Biochemist: The target is a transcription regulator AsnC/Lrp ligand binding domain-containing protein from unclassified Candidatus Bathyarchaeota.

Target sequence: MKAFVLLNTELGQEASIIEALDGVKEINAINSLYGIYDLIIEMEAESMDKIKEIVFNKVRRLEHVKSTITLLTYGEPIINE

Starting nanobody: QVQLVESGGGLVQAGGSLRLSCAASGYIDDFLLVGWFRQAPGKEREGVAAMIPQVGGTLYADSVKGRFTISRDKGKNTVYLQMDSLKPEDTATYYCAAARAVTPEGLYDHWGQGTQVTVSS

All structures and binding outcomes here are computed rather than measured.

Does the nanobody mutation L32->K, in CDR1, raise binding?

Structural biologist: No, predicted binding falls sharply. Leucine packs against target L6 and Y37, while the lysine variant has no reliable pose. A charge probably sits badly on that hydrophobic patch. The starting design remains our template.

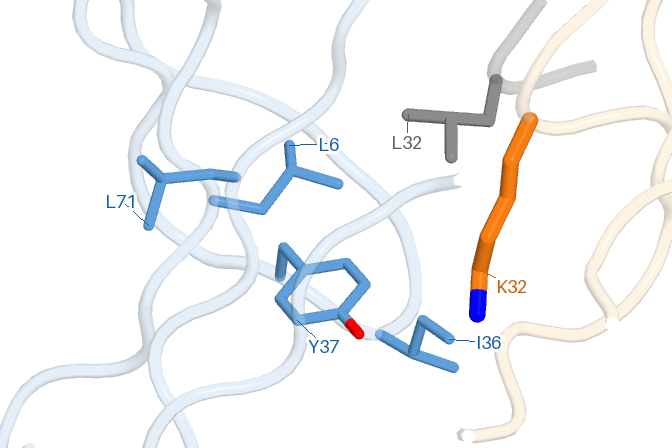
L32->K beside target L6, I36, Y37 and L71, with the old side chain gray, the new one orange and target residues blue. Dashes in these pictures mark polar contacts in a single prediction; only those that persist from model to model count as bonds in the text.

Biochemist: Should L32->Y + L59->V + Y108->P, one in each CDR, go into the next round?

Structural biologist: No, they are predicted to undermine binding severely. In the template, L32 meets target L6 and Y37, L59 covers target K2, F4, L72 and T73, and Y108 hydrogen-bonds to the target's Y74 backbone. The variant cannot be placed confidently, and no single mutation can be blamed.

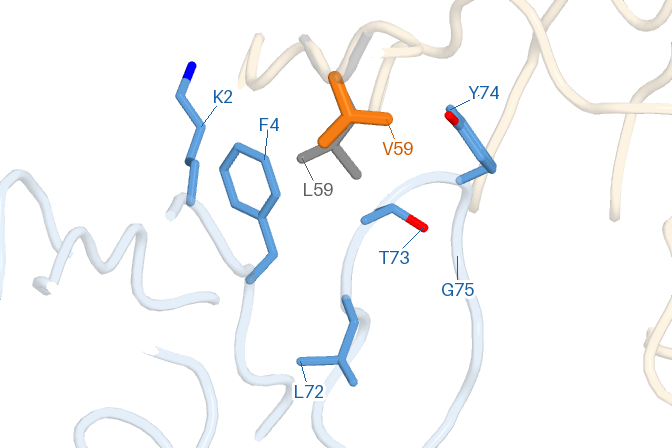
L59->V overlaid on the earlier pose, near target K2, F4, L72 and T73.

Biochemist: Is Q54->E, in CDR2, a gain-of-affinity mutation?

Structural biologist: No, it reduces predicted affinity. Glutamate keeps the packing on target L33 and Y34 and the hydrogen bond to the Y34 backbone, but binder L107 loses target G75. The charge may suit this nonpolar spot less than a neutral amide does.

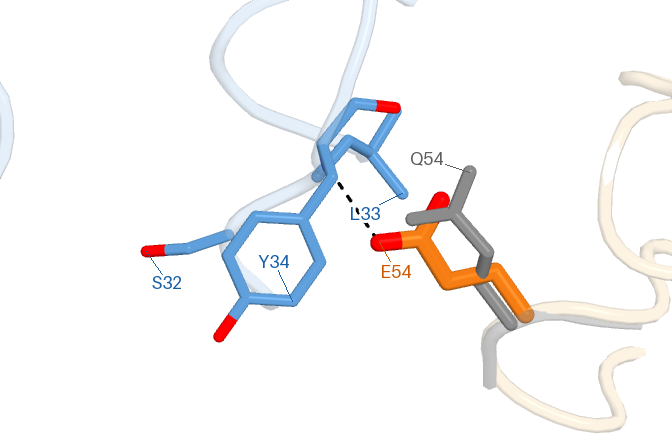
Q54->E beside target S32, L33 and Y34.

Biochemist: Should I expect G57->L, in CDR2, to leave binding intact or change it?

Structural biologist: Expect a change for the worse. Leucine packs against target F4, which glycine only grazes, but binder V55 loses target I40. The added bulk may displace its neighbor.

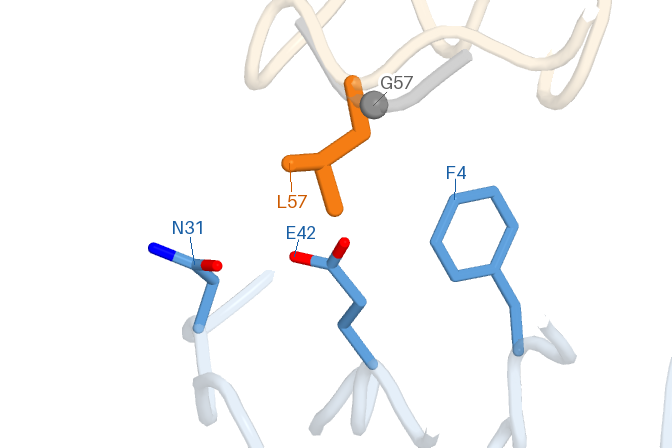
G57->L beside target F4, N31 and E42.

Biochemist: How does L107->F, in CDR3, alter the interaction?

Structural biologist: It leaves the predicted interaction about the same. Leucine rests on target G75, and phenylalanine also reaches target E76 and P77. That wider contact apparently adds little, so the template keeps leucine.

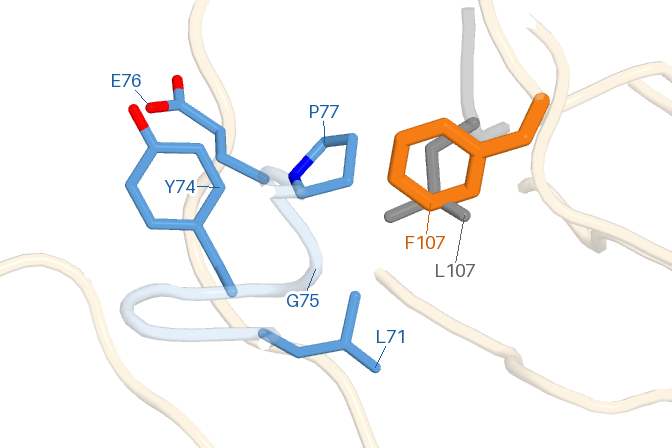
L107->F beside target G75, E76 and P77.

Biochemist: Does L59->G, in CDR2, raise binding?

Structural biologist: No, it greatly lowers predicted binding. Glycine removes the side chain that covers target K2, F4, L72 and T73, and no dependable pose emerges. This suggests the leucine is an anchor, though extra backbone flexibility could also matter.

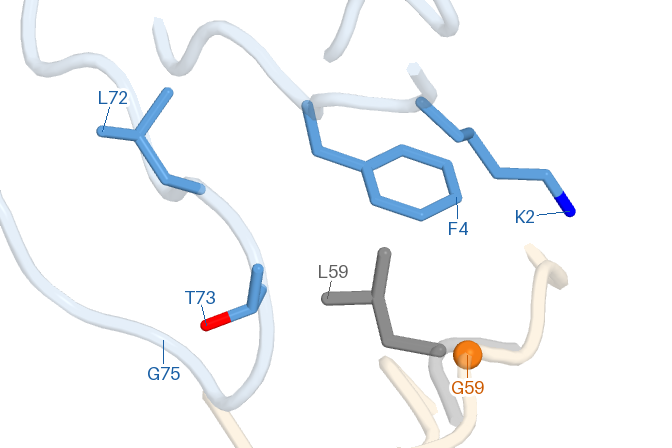
L59->G overlaid on the earlier pose, near target K2, F4, L72 and T73.

Biochemist: Should A101->Q, in CDR3, be carried forward?

Structural biologist: Yes, it is predicted to boost binding. Alanine only brushes target I36 and Y37, whereas glutamine packs against both. Its longer side chain probably spans the gap to that loop. This becomes the template.

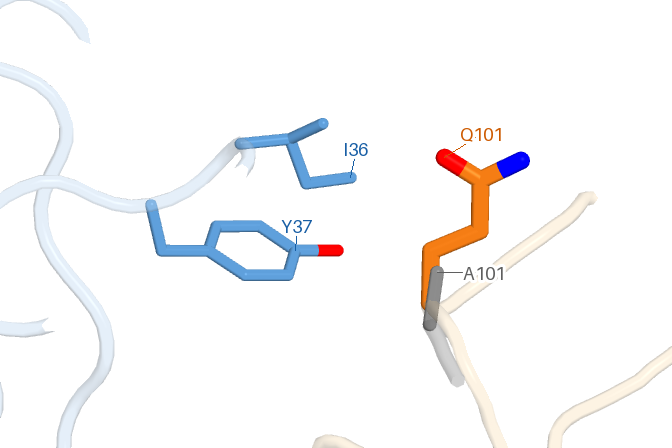
A101->Q beside target I36 and Y37.

Biochemist: Does D29->V + G56->D + T103->H, one in each CDR, bring a gain in affinity?

Structural biologist: Yes, predicted affinity improves. None of these positions touches the target steadily before or after, so the contacts don't explain the gain, and none can be credited alone. All three join Q101 in the template.

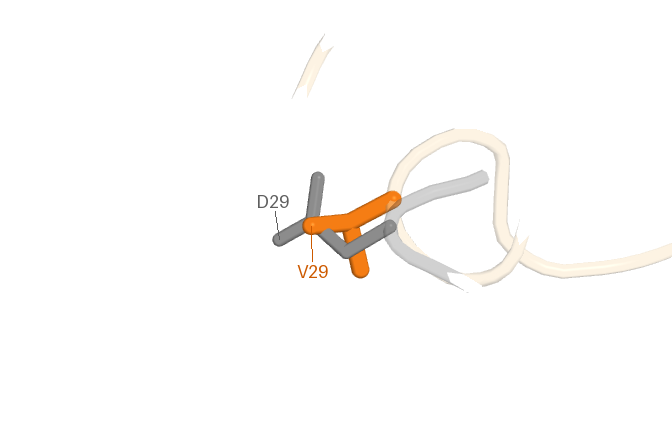
D29->V, with no target residue close enough to draw.

Biochemist: Should I expect V102->W, in CDR3, to leave binding intact or change it?

Structural biologist: Expect a large change for the worse. Tryptophan keeps the backbone hydrogen bond to target Y37 and the packing on target I69, but loses target P77. Binder Q101 also comes off target Y37. The ring system is probably too bulky for valine's place.

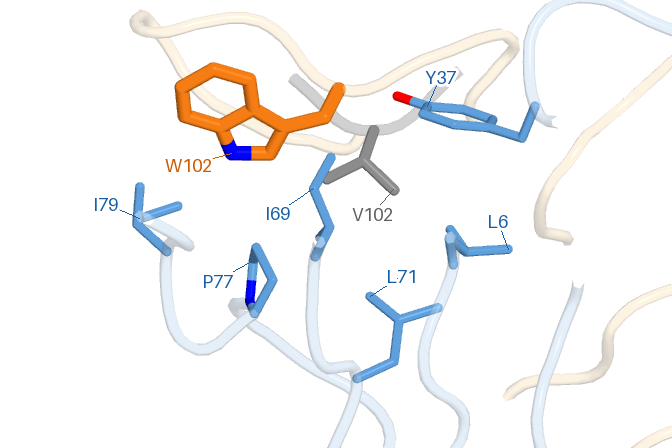
V102->W beside target Y37, I69, L71 and P77.

Biochemist: How does L32->Y + L33->R + L59->R, in CDR1 and CDR2, alter the interaction?

Structural biologist: The predicted interaction is greatly diminished, with no trustworthy pose. In this template, L32 meets target L6 and Y37, binder L33 meets target G75, and L59 covers target F4, L71, L72 and T73. Putting a large ring and two charges in place of leucines plausibly disrupts this mostly nonpolar packing.

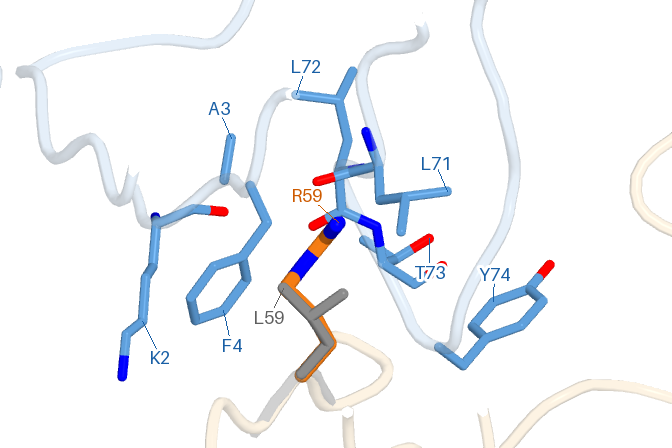
L59->R overlaid on the earlier pose, near target F4, L71, L72 and T73.

Biochemist: Does L32->P raise binding?

Structural biologist: No, modelled binding drops steeply. Proline keeps target Y37 but loses target L6. Binder Q101 also loses target Y37, and Y108 its hydrogen bond to target Y74. Proline's short reach and constrained backbone may shift the wider interface.

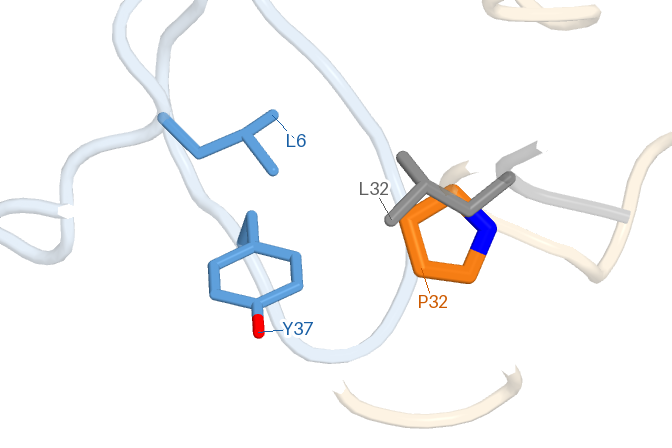
L32->P beside target L6 and Y37.

Biochemist: Should L33->F + Q54->N + L59->I, in CDR1 and CDR2, go into the template?

Structural biologist: No, they are predicted to weaken binding badly. Binder L33 normally meets target G75, Q54 holds target L33 and Y34, and L59 covers the patch around target F4. The variant has no convincing pose, so even conservative mutations can be costly together, though the cause is unresolved.

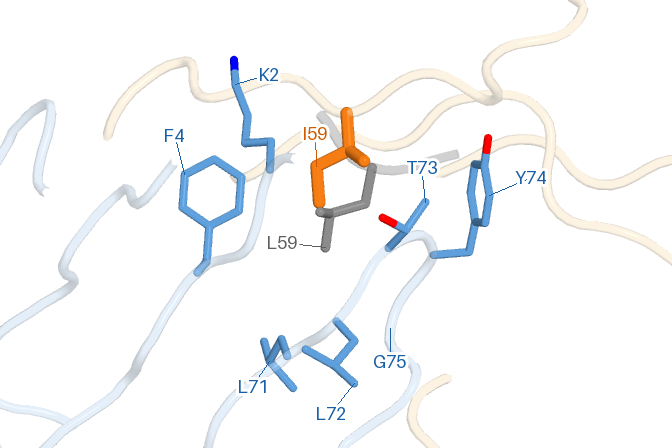
L59->I beside target F4, L71, L72 and T73.

Biochemist: Is L32->E + T58->I + P104->L, across the three CDRs, a gain-of-affinity combination?

Structural biologist: No, predicted affinity is much reduced, and the pose is uncertain. In the template, T58 only skims target K2 and F4, and P104 skims target I79. A charge replacing L32 against target L6 and Y37 is a plausible culprit, echoing lysine, but this round doesn't isolate it.

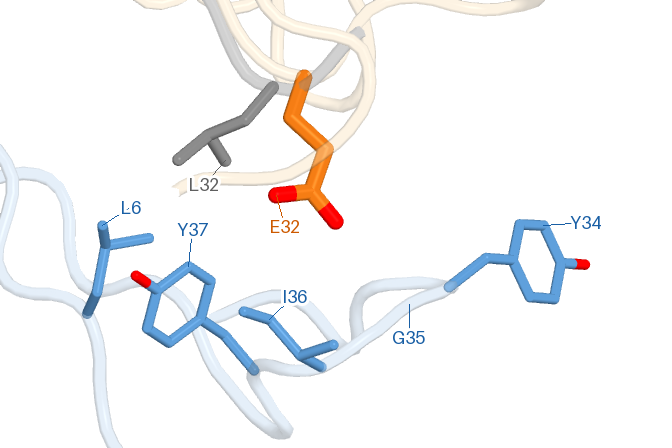
L32->E overlaid on the earlier pose, near target L6, I36 and Y37.

Biochemist: Should I expect L32->T + L33->F + P104->A to leave binding intact or change it?

Structural biologist: Expect it to become far worse. T32 still meets target L6 and Y37, and A104 still grazes target I79, but binder F33 trades target G75 for L6 and L71. Target Y74 loses both its packing with binder A50 and its hydrogen bond with Y108, which may contribute to the drop.

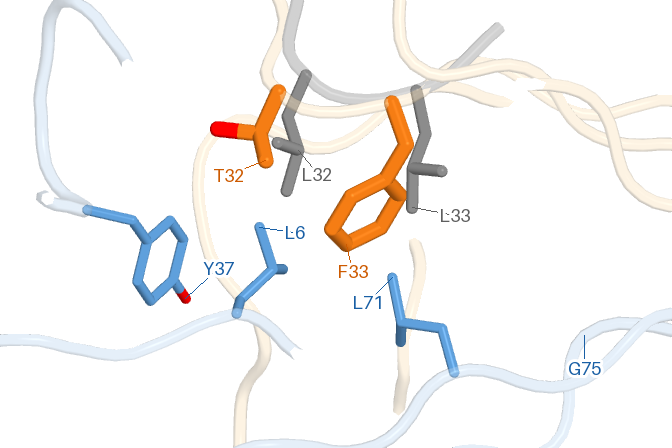
L32->T + L33->F beside target L6, Y37, L71 and G75.

Biochemist: How does A50->I + Q101->L + V102->I, in CDR2 and CDR3, alter the interaction?

Structural biologist: The modelled interaction is strongly diminished. I102 keeps valine's contacts and adds target L71. However, L101 holds target I36 without Y37, I50 leaves target Y74 and only brushes T73 and G75, and Y108 loses its hydrogen bond. Together, these more hydrophobic side chains seem to fit less well.

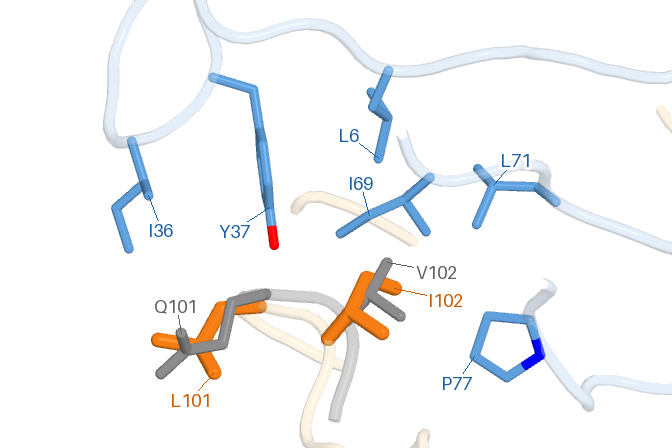
V102->I + Q101->L beside target I36, Y37, I69, L71 and P77.

Biochemist: Does T58->R + L59->P + Y108->I, in CDR2 and CDR3, raise binding?

Structural biologist: No, predicted binding is far lower, and no reliable pose is found. T58 only skims target K2 and F4, but proline probably cannot replace L59 on the F4 patch, and isoleucine's side chain cannot hydrogen-bond to target Y74. Their separate effects are unknown.

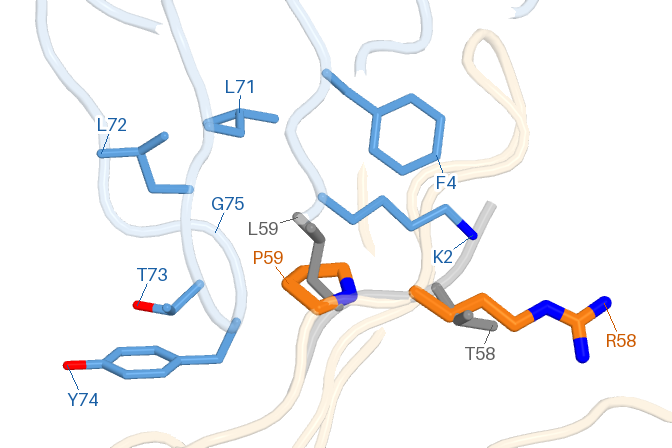
L59->P + T58->R overlaid on the earlier pose, near target K2, F4, L71, L72 and T73.

Biochemist: Which design comes out best?

Structural biologist: The template carrying D29->V + G56->D + A101->Q + T103->H. It is predicted to bind far better than the start, with moderate confidence in the modelled interface.

Its sequence: QVQLVESGGGLVQAGGSLRLSCAASGYIVDFLLVGWFRQAPGKEREGVAAMIPQVDGTLYADSVKGRFTISRDKGKNTVYLQMDSLKPEDTATYYCAAARQVHPEGLYDHWGQGTQVTVSS

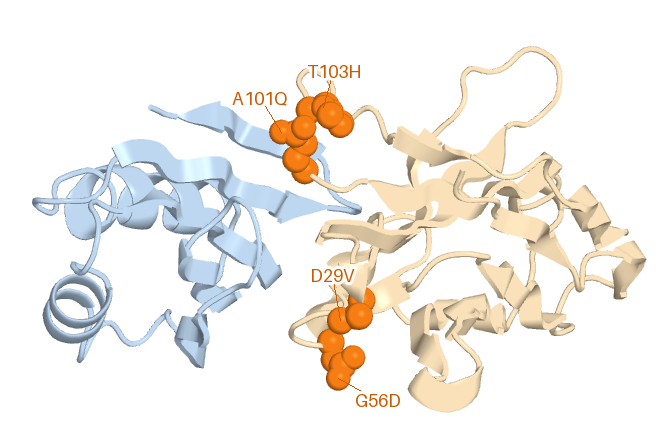
The final complex, with the target pale blue, the binder pale orange and side chains that differ from the start as orange spheres.

Biochemist: What does this target want from a binder?

Structural biologist: The predictions favor leucine at binder position 32, against target L6 and Y37, and at 59, against target F4, L71, L72 and T73. Every variant changing either fares far worse, although many carry other mutations too. They also favor glutamine at 101 to reach target I36 and Y37, compact valine at 102 against target I69 and P77, and neutral glutamine at 54 beside target L33 and Y34.

Binder I52 and V55 add nonpolar packing around target I40, and A50 and Y108 hold target Y74, though none is tested alone. Binder V29, D56 and H103 are favored as a group, without steady contacts.

The predictions argue against charge or proline at 32, glycine at 59, glutamate at 54, leucine at 57 and tryptophan at 102. Extra bulk is best avoided where it gains a contact at the expense of an existing one.